The target is an ASCH domain-containing protein from Bradyrhizobium.

Target sequence: MKIISIRQPWACLIITGGTDVQTGGTLLKDVENRSWATAYRGPLLVHASQRPDAIRPDEIERRFGVRLEGEQQLGGVIGMVDIVDCVRPHASRWYARDHFAFVLANPRPLPFVRWKGALSLRTAPAELLALIDEQTKRAA

Starting minibinder sequence: DESDIPVSSQATPEERELLRGIVRAAREKGLSRKEIYKLMYVVHQALAEMSLEEALAMVEGMSKEDILALIEKVVGGNAHIFNSVKN

Structure prediction before any mutation:
């Protein structure tokens, strides 16, 4: 199982989404943009980086048509997705030109687990997986 | 030109400079644009086991021929990922 660090608010948009300003429904971010490619497919832990992106919520709303909802936790695992493809280019509104699109599916939130971030795609250590399992049991 | 090869927006300013240093070193050794994209795939795999500073030093210390051999070894059958990248 792999883990990736993503700055907020993009991490929460991937896992929980925001409110679509046109429809009132949930709008999820289905692509993560990276300058590097991966051959990995399968489950991916989403770690929210300690430092958020500087972009303002009103700019996100203007550019992507989404209103952010809820608290944006930092410096820990917030959820899980599946990476199903890595392509360049991609048609999603979330795609950034000249990047590889990591195509994401099946977002599911997890109880917050504080953890250090890292660059790139890493193997999730057994200690982290045990902490996630413990927190999942305590939340139940 | 290094401005044509993006580096990760998720990297800190210090990390971005190291990644740009790798791109620069690869260009100075005569790697093509596509070869540099493949090298960055290798670098991002290697970061599980080494620091960015170590990765830069490794690339700086390798000949073009040795870098191309490393790319072939690590990329292997995944070369199709780079088909959309022009030289």
């Amino acid at each position: 199982m792999k883990i990736i660090s993503i700055r907020q608010p993009w991490a929460c948009l991937i896992i929980t989404g925001g409110t679509d300003v046109q429809t009132g429904g949930t709008l999820l971010k289905d692509v993560e943009n990276r300058s590097w490619a991966t051959a990995y497919r399968g489950p991916l832990l989403v770690h929210a980086s300690q430092r958020p992106d500087a972009i303002r919520p009103d700019e996100i709303e203007r550019r992507f048509g989404v209103r952010l909802e809820g608290e944006q936790q930092l410096g820990g695992v917030i959820g899980m997705v599946d990476i199903v493809d890595c392509v360049r280019p991609h048609a999603s509104r979330w795609y950034a030109r000249d990047h590889f699109a990591f195509v994401l599916a099946n977002p599911r939130p997890l109880p917050f687990v504080r953890w250090k971030g890292a660059l790139s795609l890493r193997t999730a250590p057994a200690e982290l997986l045990a902490l996630i399992d413990e927190q999942t049991k305590r939340a139940a | 030109d290094e401005s044509d090869i993006p580096v990760s927006s998720q990297a800190t300013p210090e990390e971005r400079e190291l990644l740009r240093g790798i791109v620069r070193a690869a260009r100075e050794k005569g790697l093509s644009r596509k070869e540099i994209y493949k090298l960055m795939y290798v670098v991002h795999q290697a970061l599980a086991e080494m620091s960015l500073e170590e990765a830069l030093a490794m690339v700086e210390g390798m000949s073009k021929e040795d870098i191309l051999a490393l790319i072939e070894k690590v990329v292997g059958g995944n070369a199709h990922i780079f088909n959309s990248v022009k030289n």

All structures and binding effects here are computed predictions that only experiments could confirm.

## A48G and F82V

What happens when the binder loses bulk through A48G in helix 2 and F82V in a loop? Computed binding goes down, so the starting design remains the parent, the design that receives the next mutations. Neither is placed reliably on the target, so contacts cannot explain the drop.

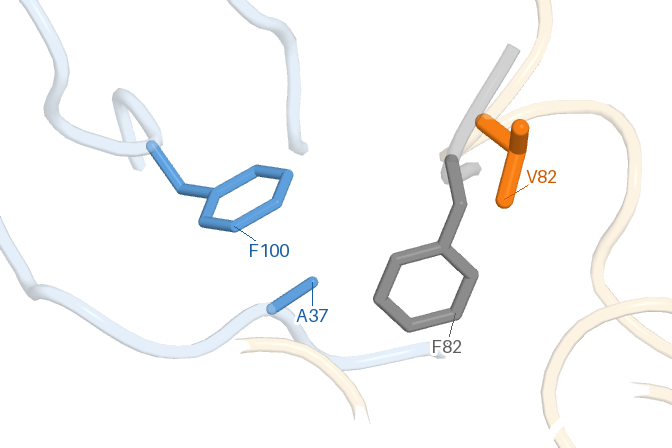
F82V with target A37 and F100, showing the old side chain in gray, the new one in orange and target residues in blue. In every panel, a dashed line is a polar contact in that particular model; some don't hold up in repeat predictions, and the text doesn't count them.

## S9E and N78M

How does the binder fare with two loop mutations, the acidic S9E and the hydrophobic N78M? This mutant is a poorer predicted binder and is set aside. Its position on the target is uncertain, and either mutation could be responsible.

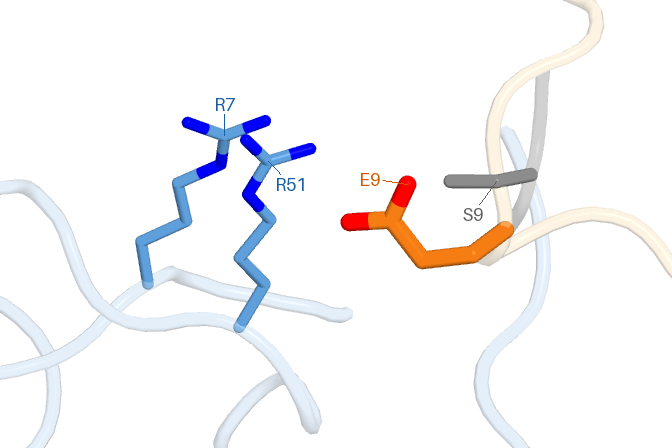
S9E with target R7 and R51, the parent overlaid on the mutant's pose.

## S8D and I81R

What about adding opposite charges to the loops with S8D and I81R? By the model, the mutant is less likely to bind. There is no dependable complex to show whether the cost comes from a new charge or from losing isoleucine's hydrophobic surface.

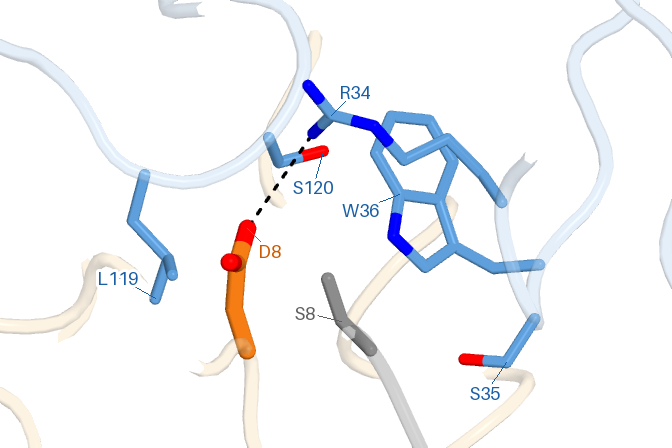
S8D with target R34, S35, W36, L119 and S120.

## S8N

Does the neutral swap S8N make a difference? Computed binding is about the same, and the parent keeps its serine. Both side chains are small and polar, which may be why, though neither design has a well-defined binding mode.

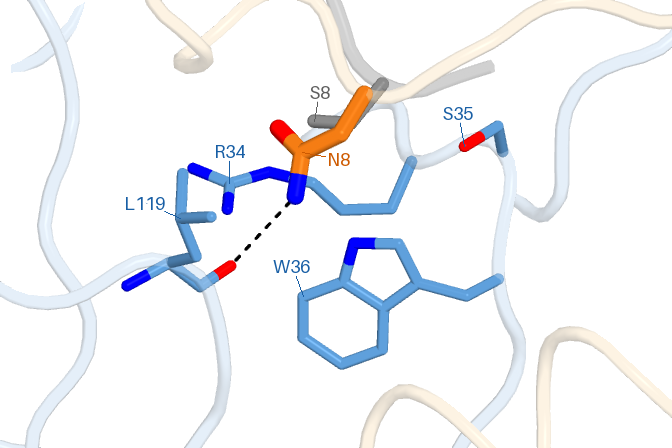
S8N with target R34, S35, W36 and L119.

## Q10S

What does shortening a polar loop residue with Q10S do? It makes a poorer predicted binder, so Q10 stays. Serine cannot reach as far as glutamine to form hydrogen bonds, but the docking is too uncertain to identify a lost partner.

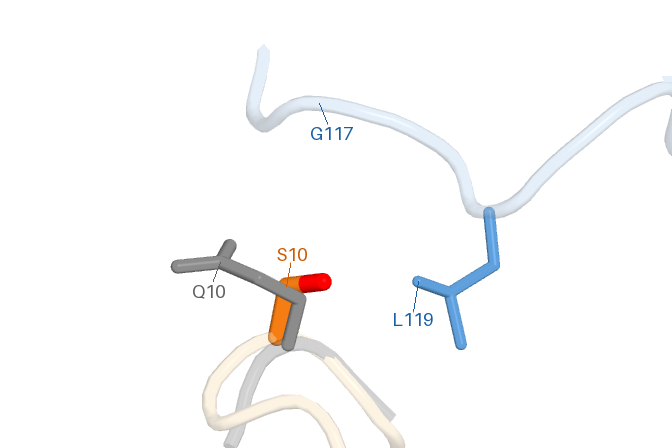
Q10S with target G117 and L119, the parent overlaid on the mutant's pose.

## E54K and I81R

How does extra positive charge play out, with E54K in helix 3 and I81R in a loop? Computed binding falls, and neither mutation is kept. Without a trustworthy interface, the loss cannot be traced to a particular target residue.

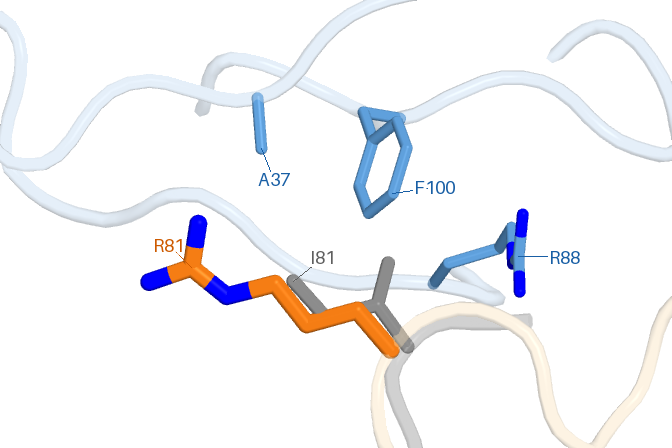
I81R with target A37, R88 and F100, the parent superimposed on the mutant.

## Y41F and D66E

What comes of two conservative mutations, Y41F in helix 2 and D66E in helix 4? The model rates this mutant less likely to bind than the parent. One removes a hydroxyl and the other lengthens an acidic side chain, but the unsettled complex does not reveal which matters.

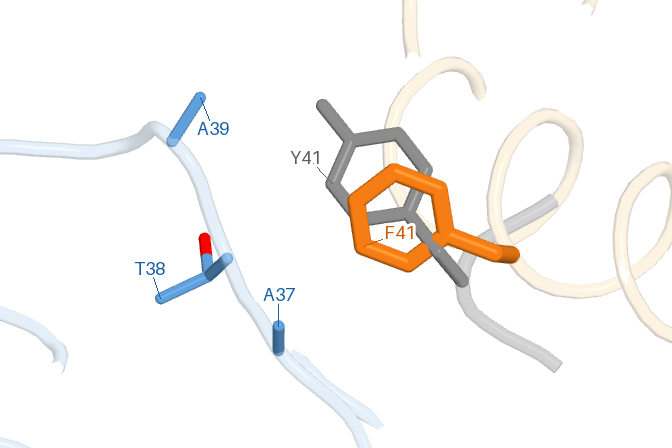
Y41F with target A37, T38 and A39.

## S84D and V85E

What if S84D and V85E make the binder's C-terminal loop acidic? The result is a poorer predicted binder, and the parent stands. Neighbouring negative charges might disturb the loop, although no reliable contacts back that guess.

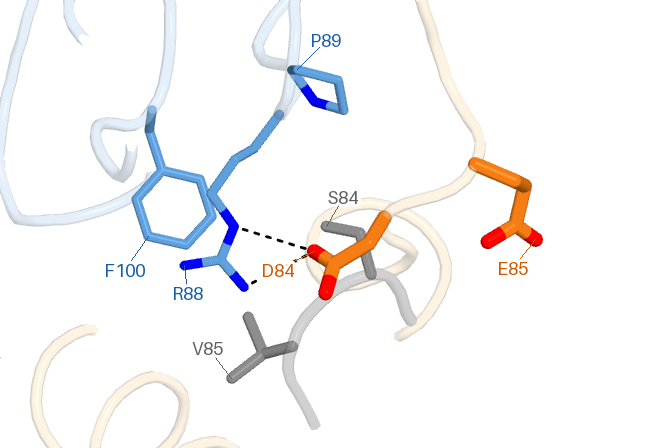
S84D and V85E with target R88, P89 and F100.

## S8T and S84P

How do the loops take a branched side chain, S8T, and a stiffer backbone, S84P? Computed binding drops. Both mutations limit the shapes a loop can adopt, but the model is too unsure of the complex to establish that as the cause.

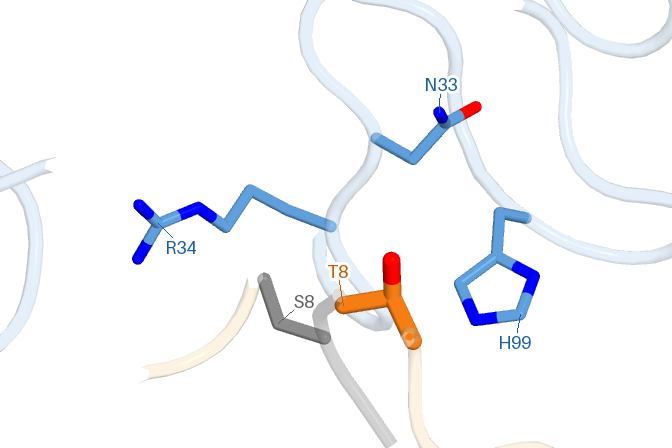
S8T with target N33, R34 and H99, the parent overlaid on the mutant's pose.

## S9E and E15W

What follows when S9E adds an acid to a loop while E15W replaces one in helix 1 with a large aromatic? Binding becomes less likely, by the model. Both mutants containing S9E have now lost ground, but each has a second mutation and neither offers a clear structural explanation.

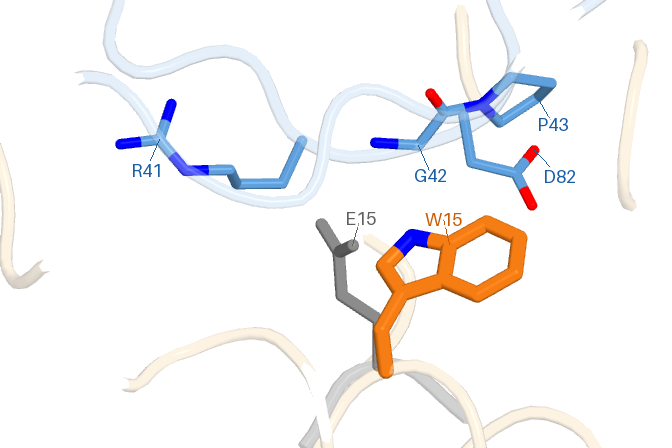
E15W with target R41, G42, P43 and D82, the parent superimposed on the mutant.

## Y41F and I81L

How does Y41F do alongside I81L, which moves a branch within a hydrophobic side chain? The pair gives a poorer predicted binder and is dropped. The binder's placement remains doubtful, leaving the reason open.

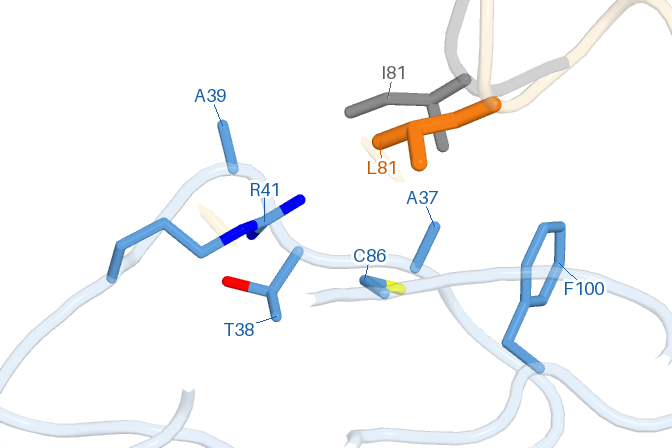
I81L with target A37, T38, A39, R41, C86 and F100.

## H44V

What is the effect of H44V, alone, in helix 2? Computed binding goes down, so H44 is retained. Valine lacks histidine's hydrogen-bonding ring and is a mediocre helix former; either could matter, but there is no firm interface to check.

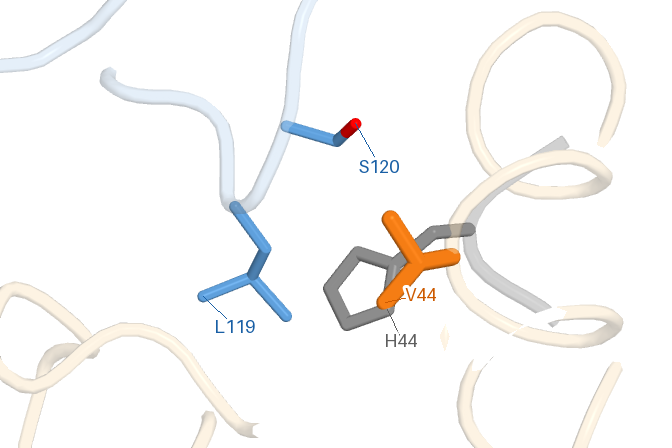
H44V with target L119 and S120, the parent overlaid on the mutant's pose.

## Y41F and I81R

And if Y41F is paired with the positively charged I81R? This mutant is less likely to bind, by the model, and the starting design is still the parent. Contacts again give no answer. Each mutation has appeared only in losing pairs, yet neither has been tested alone.

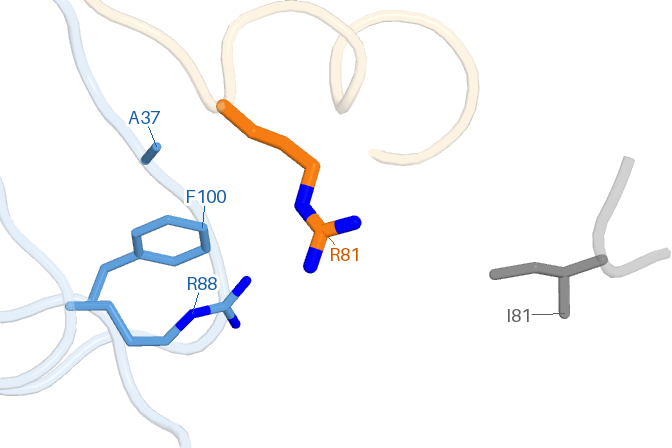
I81R with target A37, R88 and F100, the parent superimposed on the mutant.

## A48E

What happens when A48E puts an acidic side chain on helix 2? Computed binding goes up sharply, and this mutant becomes the parent.

With alanine here, the model could not settle on how the proteins meet. With glutamate it finds a defined interface. Binder E48 forms a salt bridge with target K2, rests against target R122 and T123, and hydrogen bonds to both the side chain and the backbone of T123.

The likely reason is that glutamate has the reach and charge to suit this positive, polar patch. Neither alanine nor the glycine tried earlier has a side chain that can make those bonds.

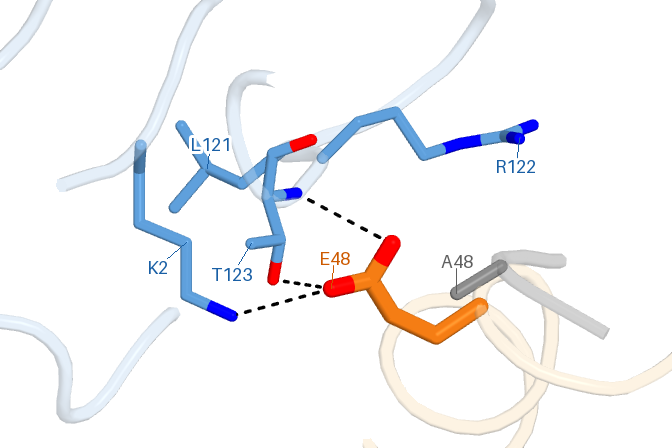
A48E with target K2, L121, R122 and T123.

## E48W

What does E48W do, trading that acid for a broad aromatic ring? The mutant is a far poorer predicted binder, so the parent keeps E48. Tryptophan cannot form the salt bridge to target K2 or accept hydrogen bonds from target T123 as glutamate can, and the binder's placement becomes uncertain again. This suggests that the site rewards glutamate's chemistry more than bulk.

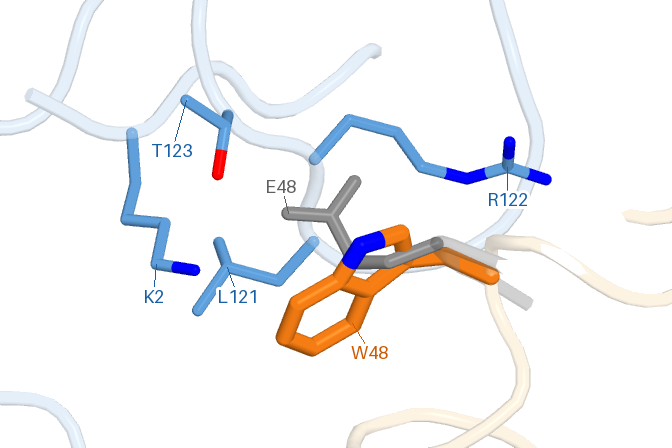
E48W with target K2, L121, R122 and T123.

## L47I and V85Q

How does the parent respond to L47I in helix 2 and V85Q in the C-terminal loop? Computed binding falls steeply, and both are discarded.

In the parent, L47 lies against target L119 and its backbone hydrogen bonds to target R122, while V85 leans on target R88. The mutant no longer docks convincingly. Isoleucine branches closer to the backbone and may upset the fit beside binder E48, or polar glutamine may be a poor substitute for valine's compact surface. The two effects cannot be separated.

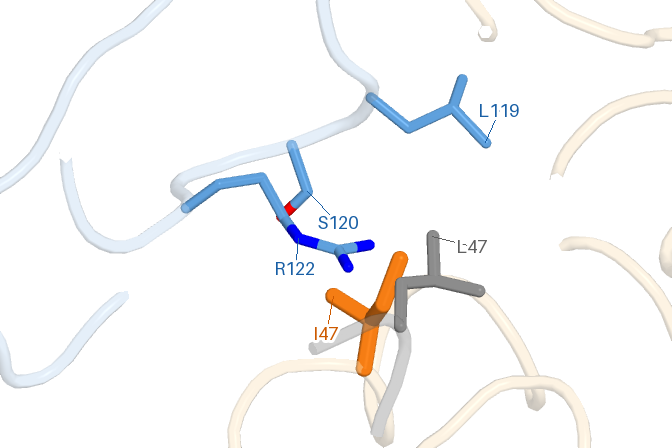
L47I with target L119, S120 and R122.

## S8D and I81L

What do the loop mutations S8D and I81L do together? They make a better predicted binder, and both are carried forward with E48.

Binder S8 hydrogen bonds to target S35 through its own backbone. D8 instead sits against target R34 and S35, and hydrogen bonds to S35, including its backbone, and to W36. At binder position 81, isoleucine touches target F100, whereas leucine nestles against target A37, A39 and C86. Hydrogen bonds also appear from the backbone of binder P6 to target S35, from binder S9 to target R7, and from the S9 backbone to target R51.

Aspartate plausibly suits the hydrogen-bond donors around it, and leucine the small, largely nonpolar side chains it meets, but neither can take sole credit. Each appeared earlier in a losing pair, so any benefit may depend on the accompanying mutation or on E48 anchoring the binder.

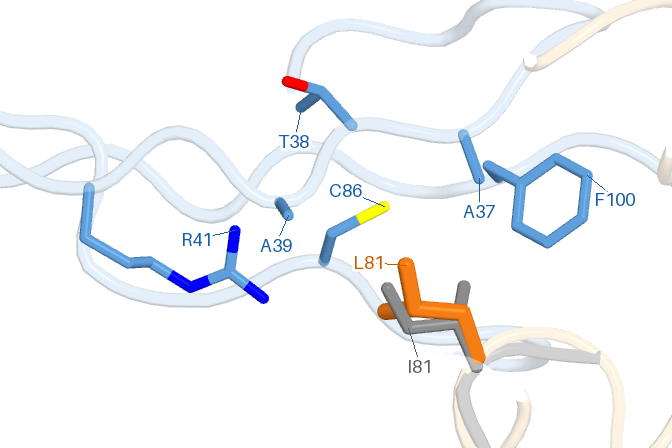
I81L with target A37, T38, A39, R41, C86 and F100.

## What this target wants

The best design carries S8D, A48E and I81L. It is a far better predicted binder than the start, and its interface is modelled with confidence.

Final sequence: DESDIPVDSQATPEERELLRGIVRAAREKGLSRKEIYKLMYVVHQALEEMSLEEALAMVEGMSKEDILALIEKVVGGNAHLFNSVKN

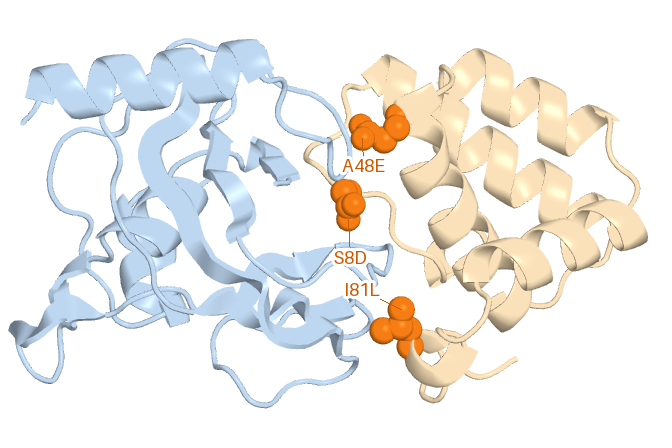
The whole final complex, with the target in pale blue, the binder in pale orange and the side chains that differ from the start as orange spheres.

Above all, the predictions favor glutamate at binder position 48, facing target K2, R122 and T123. Helix 2 extends that interface with L47 against target L119, and with H44, which touches target W36 and L119 and hydrogen bonds to S120. The binder's aromatic Y41 covers target A37 to A39, and its Y37 meets target F100.

In the loops, the predictions favor aspartate at 8 together with leucine at 81, once E48 is present. The N-terminal loop supplies polar side chains, with D8, S9 and Q10 hydrogen bonding to target S35, R7 and S49, respectively. The C-terminal loop supplies hydrophobic ones, with L81 and F82 around target A37 and V85 against target R88.

The clearest thing to avoid, by the model, is alanine or tryptophan in place of E48. H44V and Q10S each lower computed binding in the starting design, and L47I with V85Q is very costly even with E48 present. Y41F, I81R and S9E also look unpromising, though that evidence comes only from paired mutations with uncertain structures.